The target was a heavy-metal-associated domain-containing protein from Candidatus Scalindua sp., possibly a single domain of it, and the binder was a nanobody of 116 residues. Nothing here was measured experimentally: both the structures and the effects on binding are computational predictions.

Target sequence: MLKQKNITVEITGMSCASCAQKIESAIGNAEGVSESIVNFATRKATVTGSVSAEEIHKIIEDLSYSVVKDEALAVSEESSSPS

Starting nanobody: QVQLVESGGGLVQPRGSLRLSCAASGFTDSIAMESWYRQAPGKEREMVSTIFLKSGITNYSDSVKGRFTISRDNAKNTVYLHMNSLKPEDTAVYYCNAFSKDDFPWGQGTQVTVSS

The two are predicted to dock like this:
């Protein structure tokens, strides 16, 4: 099975809920992204796939937003395990 | 207010090449990302290629990797899709789309037909 990662980052500069939906779609266009969910209320993006956290940071900054640099939002990995 | 106009579509033989252009006008400094999509008859619109303009990061669908190249000419505010080794399966209407802080415009599309 391919290893799938869940990356959670906090985004600053989102001023409205429609911005969250557009950022979600834009992240989904990047290579290695299987799923992208951006929550305006929590200011968090959860990205699933093979993409690196570094690449996600670059994409968010390209879109003119900022990523909170906090190790508590570090990558969690989902591996093939029985439970 | 960003407007996108596609051009460069046409009829081409298999294994041929074509260059599509997506010219942007209006508040083009706000454009952060541009994408090419395509839609063949009876199929859903699919992403073909994307470029993030500041970093230069690009992505391609598996069906076009190694054959298509996306690029941008900043002086002309134009994104290109260079299509090589064209196949009948590439026949579709090709659309460009932009991510802008104020607007998420689509072009009207340009037809690409690959037949022998």
């Amino acid at each position: 099975m391919l290893k799938q990662k869940n990356i959670t980052v906090e985004i600053t500069g989102m001023s409205c809920a429609s911005c969250a939906q557009k950022i979600e779609s834009a992240i989904g266009n990047a290579e290695g992204v299987s799923e992208s969910i951006v929550n305006f209320a929590t200011r968090k993006a959860t990205v699933t796939g093979s993409v690196s956290a570094e690449e996600i940071h670059k994409i968010i900054e390209d879109l003119s937003y900022s990523v909170v640099k906090d190790e508590a939002l570090a990558v969690s990995e989902e591996s093939s395990s029985p439970s | 207010q960003v407007q996108l106009v596609e051009s460069g579509g046409g009829l081409v033989q298999p294994r041929g090449s074509l260059r599509l252009s997506c010219a942007a006008s209006g508040f083009t400094d706000s454009i952060a990302m541009e994408s090419w999509y395509r839609q063949a008859p009876g199929k859903e619109r699919e992403m073909v290629s994307t470029i993030f303009l500041k970093s230069g990061i690009t992505n391609y669908s598996d069906s076009v990797k190694g054959r298509f190249t996306i690029s941008r000419d900043n002086a002309k505010n134009t994104v290109y899709l260079h299509m090589n080794s064209l196949k009948p399966e590439d026949t579709a209407v090709y659309y460009c789309n932009a991510f802008s802080k104020d607007d998420f415009p689509w072009g009207q599309g340009t037809q690409v037909t690959v037949s022998s």

Residues are numbered sequentially along each chain, not by an antibody scheme. The starting nanobody sat against two helical stretches of the target. From CDR3, Phe99 packed against target Lys22, Ile23, Ala26, Leu63 and Tyr65, while Phe104 leaned on Lys22. From CDR2, Phe52 covered target Ala30 and Ile59, and Lys54 and Ser55 met target Asp62. In CDR1, Ala32 and Met33 touched target Leu63 and Ala26, respectively. Binder Ser35, Tyr37, Thr50 and Asn59 surrounded target Asn29, mostly through hydrogen bonds. This design was the first incumbent, meaning the best so far, and each variant was built on and compared with the incumbent of the moment.

The first variant, F99Y, left predicted affinity essentially unchanged. Tyrosine kept the contacts with target Lys22, Ala26 and Leu63 but lost Ile23 and Tyr65, while binder Ile57 picked up target Glu55. The site apparently tolerated a hydroxyl on the ring without profiting from it, and the starting design stayed.

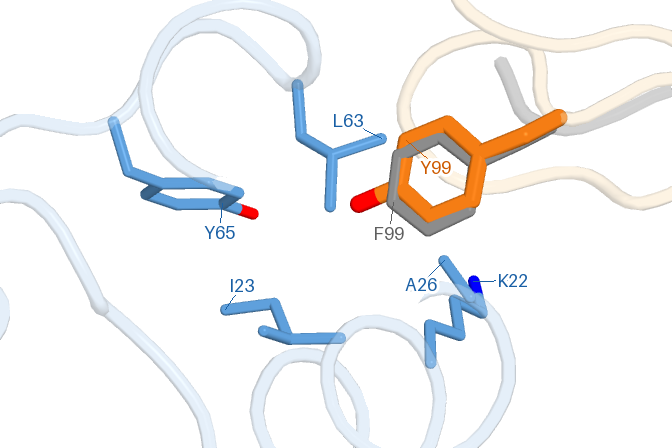
F99Y beside target Lys22, Ile23, Ala26, Leu63 and Tyr65, with the old side chain gray, the new one orange and target residues blue. Throughout, dashed lines are the polar contacts of just the one model drawn; the text counts only contacts that most of the models share.

With E34D in CDR1, the modelled interface improved. Neither glutamate nor the shorter aspartate made a steady contact with the target, so the contacts did not explain the gain. Asp34 was carried forward in the new incumbent.

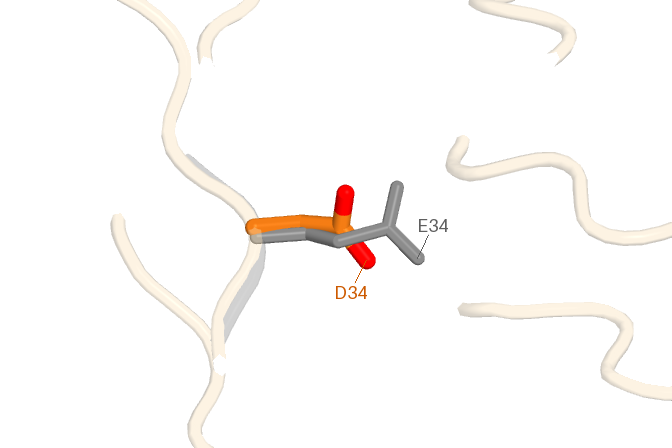
E34D, with no target residue near enough to be drawn.

The CDR3 mutation D103Q was expected to hurt. Aspartate had only grazed target Lys22, and glutamine made no lasting contact. A salt bridge between binder Lys65 and target Glu31 also disappeared. Removing a negative charge near a lysine may have cost some attraction, and Asp103 was retained.

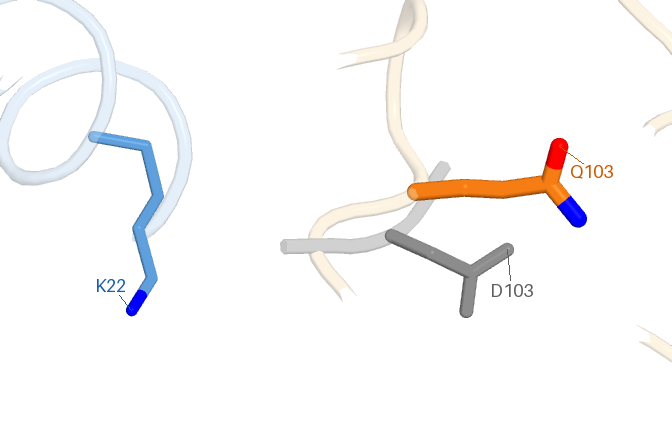
D103Q near target Lys22.

S100T, also in CDR3, decreased predicted affinity and was set aside. The backbone hydrogen bond from this position to target Lys22 was lost, and new contacts from binder Met47 and Asn59 around target Asn29 and Ala30 did not compensate. Threonine branches close to the backbone, which may have altered the loop's shape.

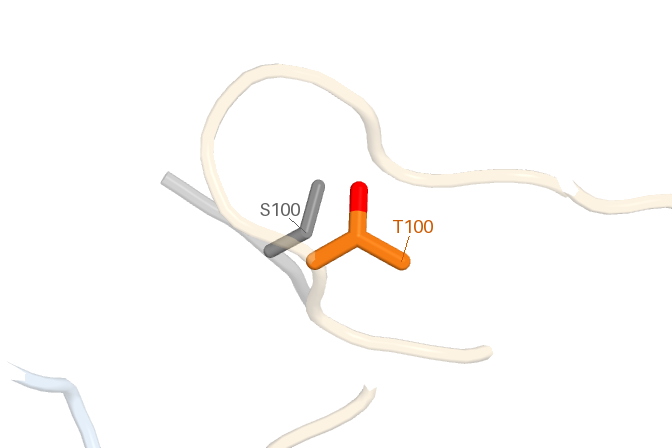
S100T, with no target residue within drawing distance.

Under F99S, the modelled interface deteriorated sharply. Phenylalanine had spanned target Lys22, Ala26, Leu63 and Tyr65, whereas the serine variant could not be placed reliably on the target. A small polar side chain probably left this largely nonpolar patch uncovered. The incumbent stood.

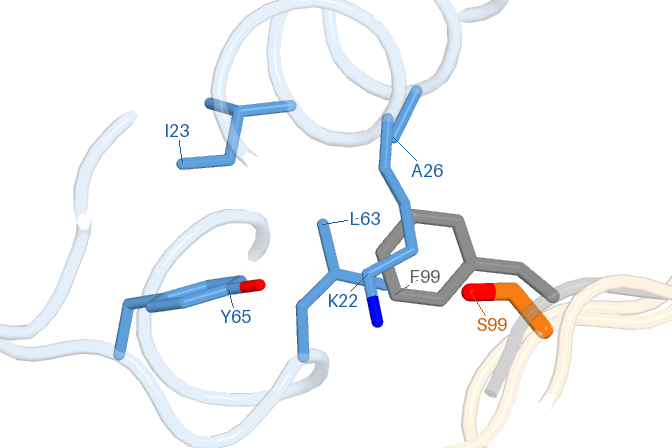
F99S with target Lys22, Ile23, Ala26, Leu63 and Tyr65.

In CDR2, I57F increased predicted affinity. Isoleucine had just brushed target Lys58, but phenylalanine lay against Glu55, Lys58 and Ile59 along the helix. Even charged residues offer nonpolar stretches of side chain, and the broader ring seemed to exploit them. Although the salt bridge from binder Lys65 to target Glu31 was lost, Phe57 joined Asp34 in the incumbent.

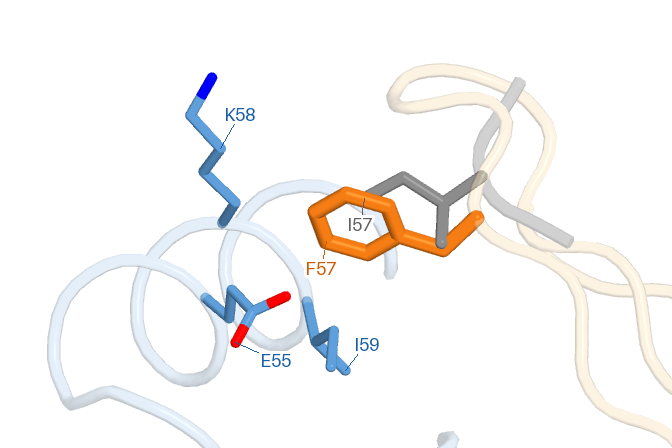
I57F beside target Glu55, Lys58 and Ile59.

F52N and F99M together caused a large drop in predicted affinity, and neither was kept. One ring had covered target Ala30 and Ile59, the other the patch around Ala26 and Leu63. Without them, no dependable binding arrangement emerged. Lost aromatic packing was a plausible cause, but the blame could not be divided between the mutations.

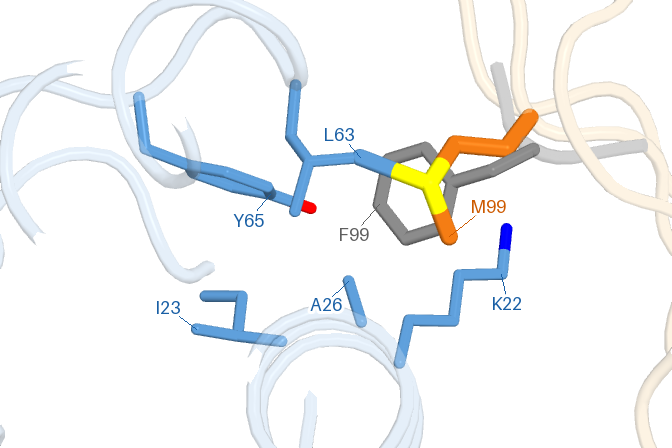
F99M with target Lys22, Ile23, Ala26, Leu63 and Tyr65.

F99L on its own was expected to hurt. Leucine still reached target Lys22 and Leu63 but gave up Ala26 and Tyr65. Read alongside the tyrosine and serine variants, this suggested that hydrophobicity did part of the job and that the breadth of an aromatic ring did the rest. Phe99 remained.

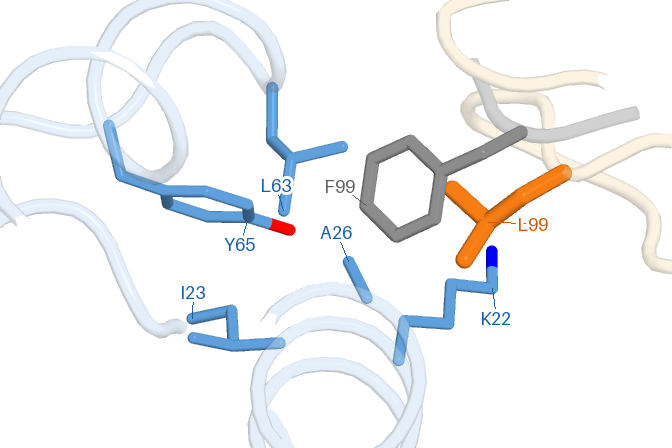
F99L beside target Lys22, Ile23, Ala26, Leu63 and Tyr65.

When F52G was combined with F99L, the modelled interface deteriorated severely. The nanobody had no trustworthy placement, and the variant was dropped. Because F99L alone had been less damaging on the same incumbent, the comparison pointed to an added cost from glycine, which has no side chain to cover target Ala30 and Ile59.

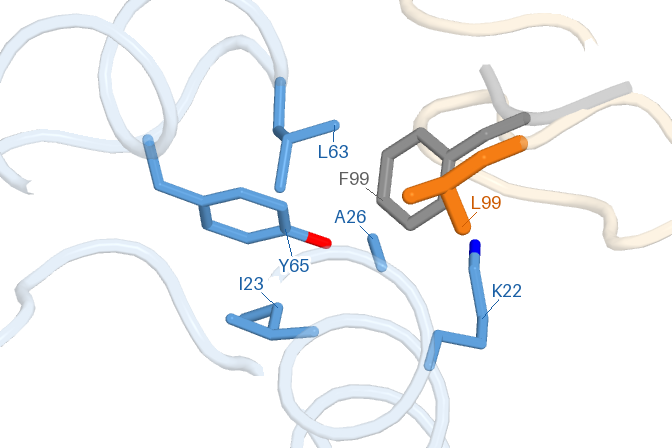
F99L in the double variant, laid onto the earlier design's pose, with target Lys22, Ile23, Ala26, Leu63 and Tyr65.

F104D in CDR3 lowered predicted affinity, so Phe104 stayed. Both residues rested against target Lys22, but aspartate formed no salt bridge despite its opposite charge. The ring may have been a better partner for the lysine's hydrocarbon stem.

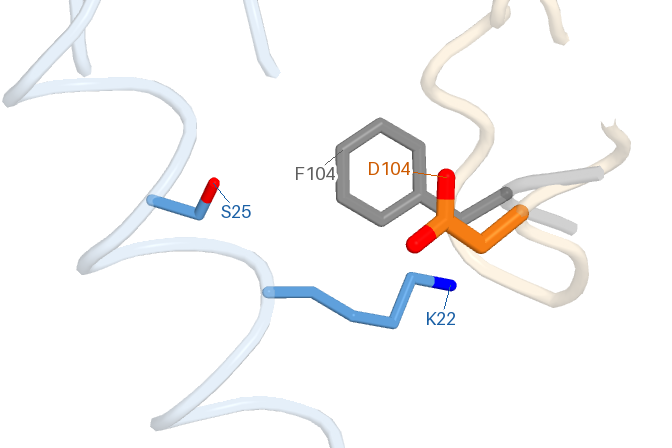
F104D near target Lys22 and Ser25.

The CDR1 pair S30A and A32G was expected to help. Binder Ala30 lightly touched target Ser64, where serine had made no steady contact, and Gly32 traded alanine's packing against target Leu63 for a glancing contact with Asp62. Elsewhere, binder Met33 gained target Leu63, Phe52 gained Asp62, and Phe99 gained Ile23. A trimmer loop may have let these larger side chains settle closer, though neither mutation could be credited alone. Both entered the incumbent.

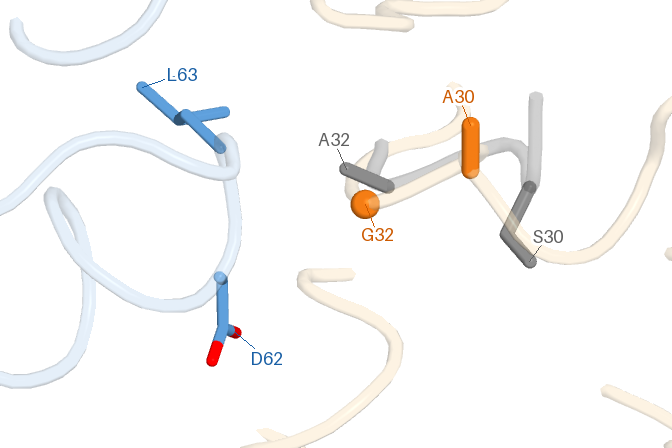
A32G and S30A with target Asp62 and Leu63.

After F57N, predicted affinity decreased. Asparagine left target Glu55, Lys58 and Ile59 for the target loop at Ala30 and Glu31, hydrogen bonding to the Glu31 backbone. Binder Phe52 also gained target Leu63, and Lys54 a backbone hydrogen bond to Asp62. These additions apparently did not repay the loss of the ring from the helix, and the incumbent held.

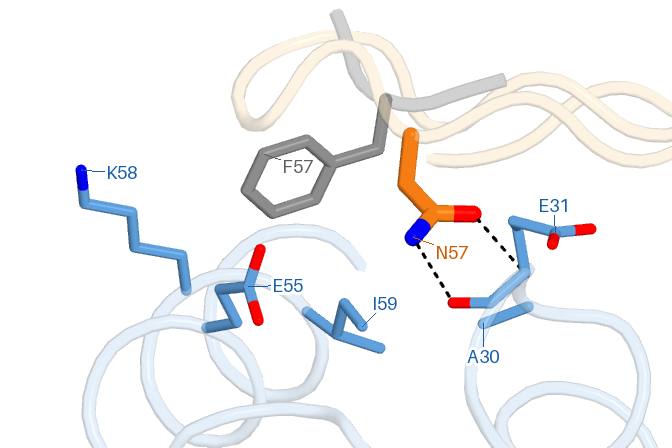
F57N among target Ala30, Glu31, Glu55, Lys58 and Ile59.

The variant carrying T50Y and F52N was expected to hurt badly. It yielded no convincing complex and was discarded. Framework Thr50 had packed against and hydrogen bonded to target Asn29, while Phe52 had covered target Ala30, Ile59 and Asp62. Crowding by tyrosine, loss of the ring at position 52, or both could have been responsible.

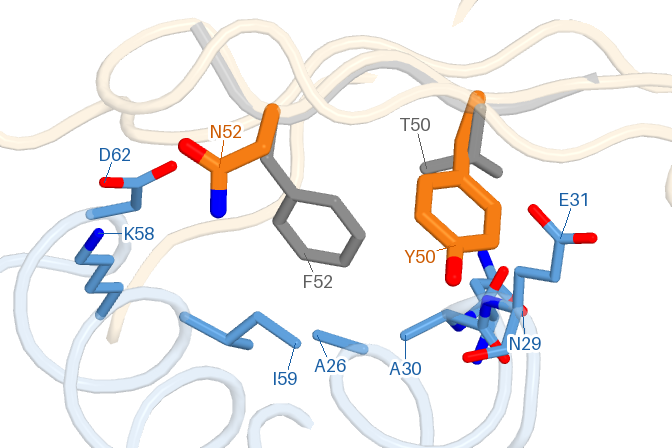
F52N and T50Y laid onto the earlier design's pose, with target residues including Asn29, Ala30, Ile59 and Asp62.

With G32P and F57R, the modelled interface deteriorated. Proline contacted target Leu63, but arginine only skimmed Glu55 and Ile59. Binder residues 100 to 102 gained backbone hydrogen bonds to target Lys22, while Met33 lost target Leu63, and target Asp62 lost its packing with Phe52 and its backbone hydrogen bond with Ser55. The grip seemed to shift toward CDR3 at CDR2's expense. The two effects were not separable, and neither mutation was adopted.

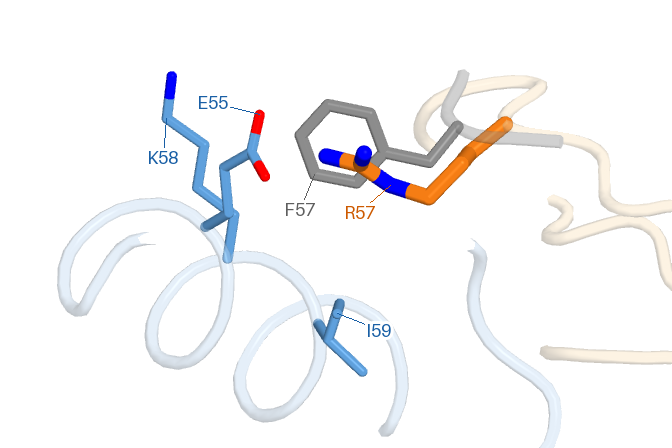
F57R beside target Glu55, Lys58 and Ile59.

F57I restored the starting residue, and predicted affinity fell. Isoleucine held target Glu55 but not Lys58 or Ile59, and the returning salt bridge between binder Lys65 and target Glu31 did not make up the difference. This supported the earlier reading that the ring's reach mattered, and Phe57 was kept.

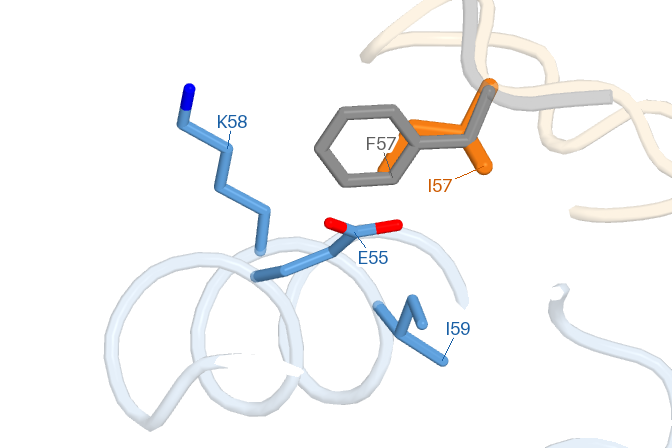
F57I with target Glu55, Lys58 and Ile59.

The CDR2 mutation S55E was expected to hurt. The backbone hydrogen bond to target Asp62 survived, but the side-chain bond was replaced by a close approach of two negative charges, and binder Phe52 lost its contact with Asp62. Repulsion probably helped outweigh glutamate's new packing against target Lys58. Ser55 remained.

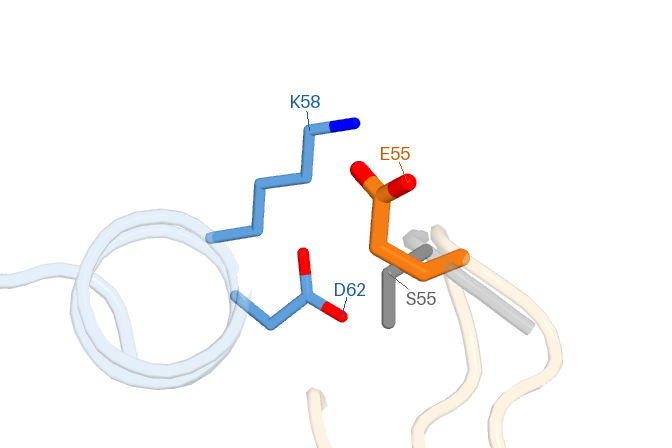
S55E near target Lys58 and Asp62.

T50K decreased predicted affinity steeply and was rejected. Threonine had fitted against target Asn29 with a hydrogen bond, whereas the lysine variant found no reliable position on the target. A long, charged side chain was probably hard to accommodate in this compact polar cluster.

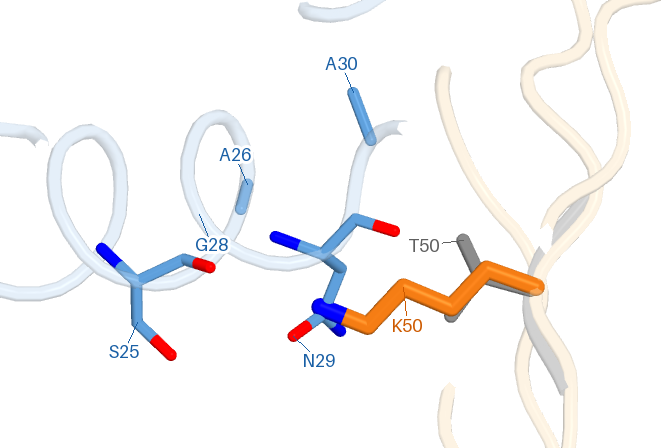
T50K laid onto the earlier design's pose, with target Ser25, Ala26, Gly28, Asn29 and Ala30.

The best design overall carried S30A, A32G, E34D and I57F. Its interface was modelled with confidence and was greatly improved over the starting one.

Final nanobody: QVQLVESGGGLVQPRGSLRLSCAASGFTDAIGMDSWYRQAPGKEREMVSTIFLKSGFTNYSDSVKGRFTISRDNAKNTVYLHMNSLKPEDTAVYYCNAFSKDDFPWGQGTQVTVSS

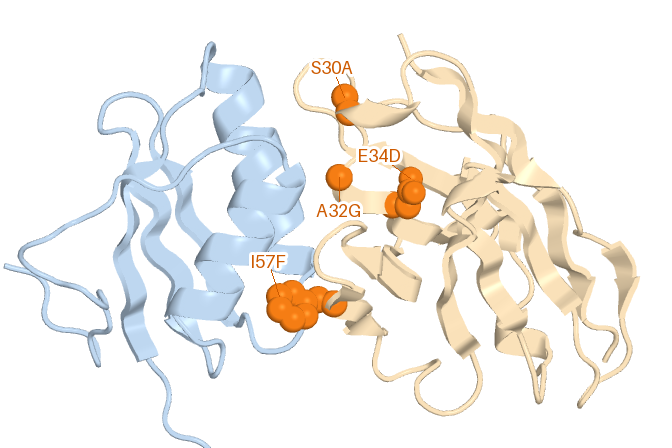
The final complex, with the target pale blue, the binder pale orange and the side chains that differ from the start as orange spheres.

Against this target, the predictions favored aromatic side chains spread across the helices. Binder position 99 called for phenylalanine or tyrosine over the patch around target Ala26 and Leu63. Phenylalanine was also preferred at 52 over target Ala30 and Ile59, at 57 along Glu55, Lys58 and Ile59, and at 104 against Lys22. Among the rings, the models favored small hydrogen-bonding residues: Thr50 at target Asn29, alongside the unvaried Ser35, Tyr37 and Asn59, and Ser55 at target Asp62. They also favored the binder's Ala30 and Gly32 as a pair, the original Ser100 and Asp103, and Asp34 for reasons the contacts did not reveal. The changes they argued against were replacing the rings with aliphatic or polar side chains, putting a long, charged residue at position 50, and bringing a negative charge close to target Asp62.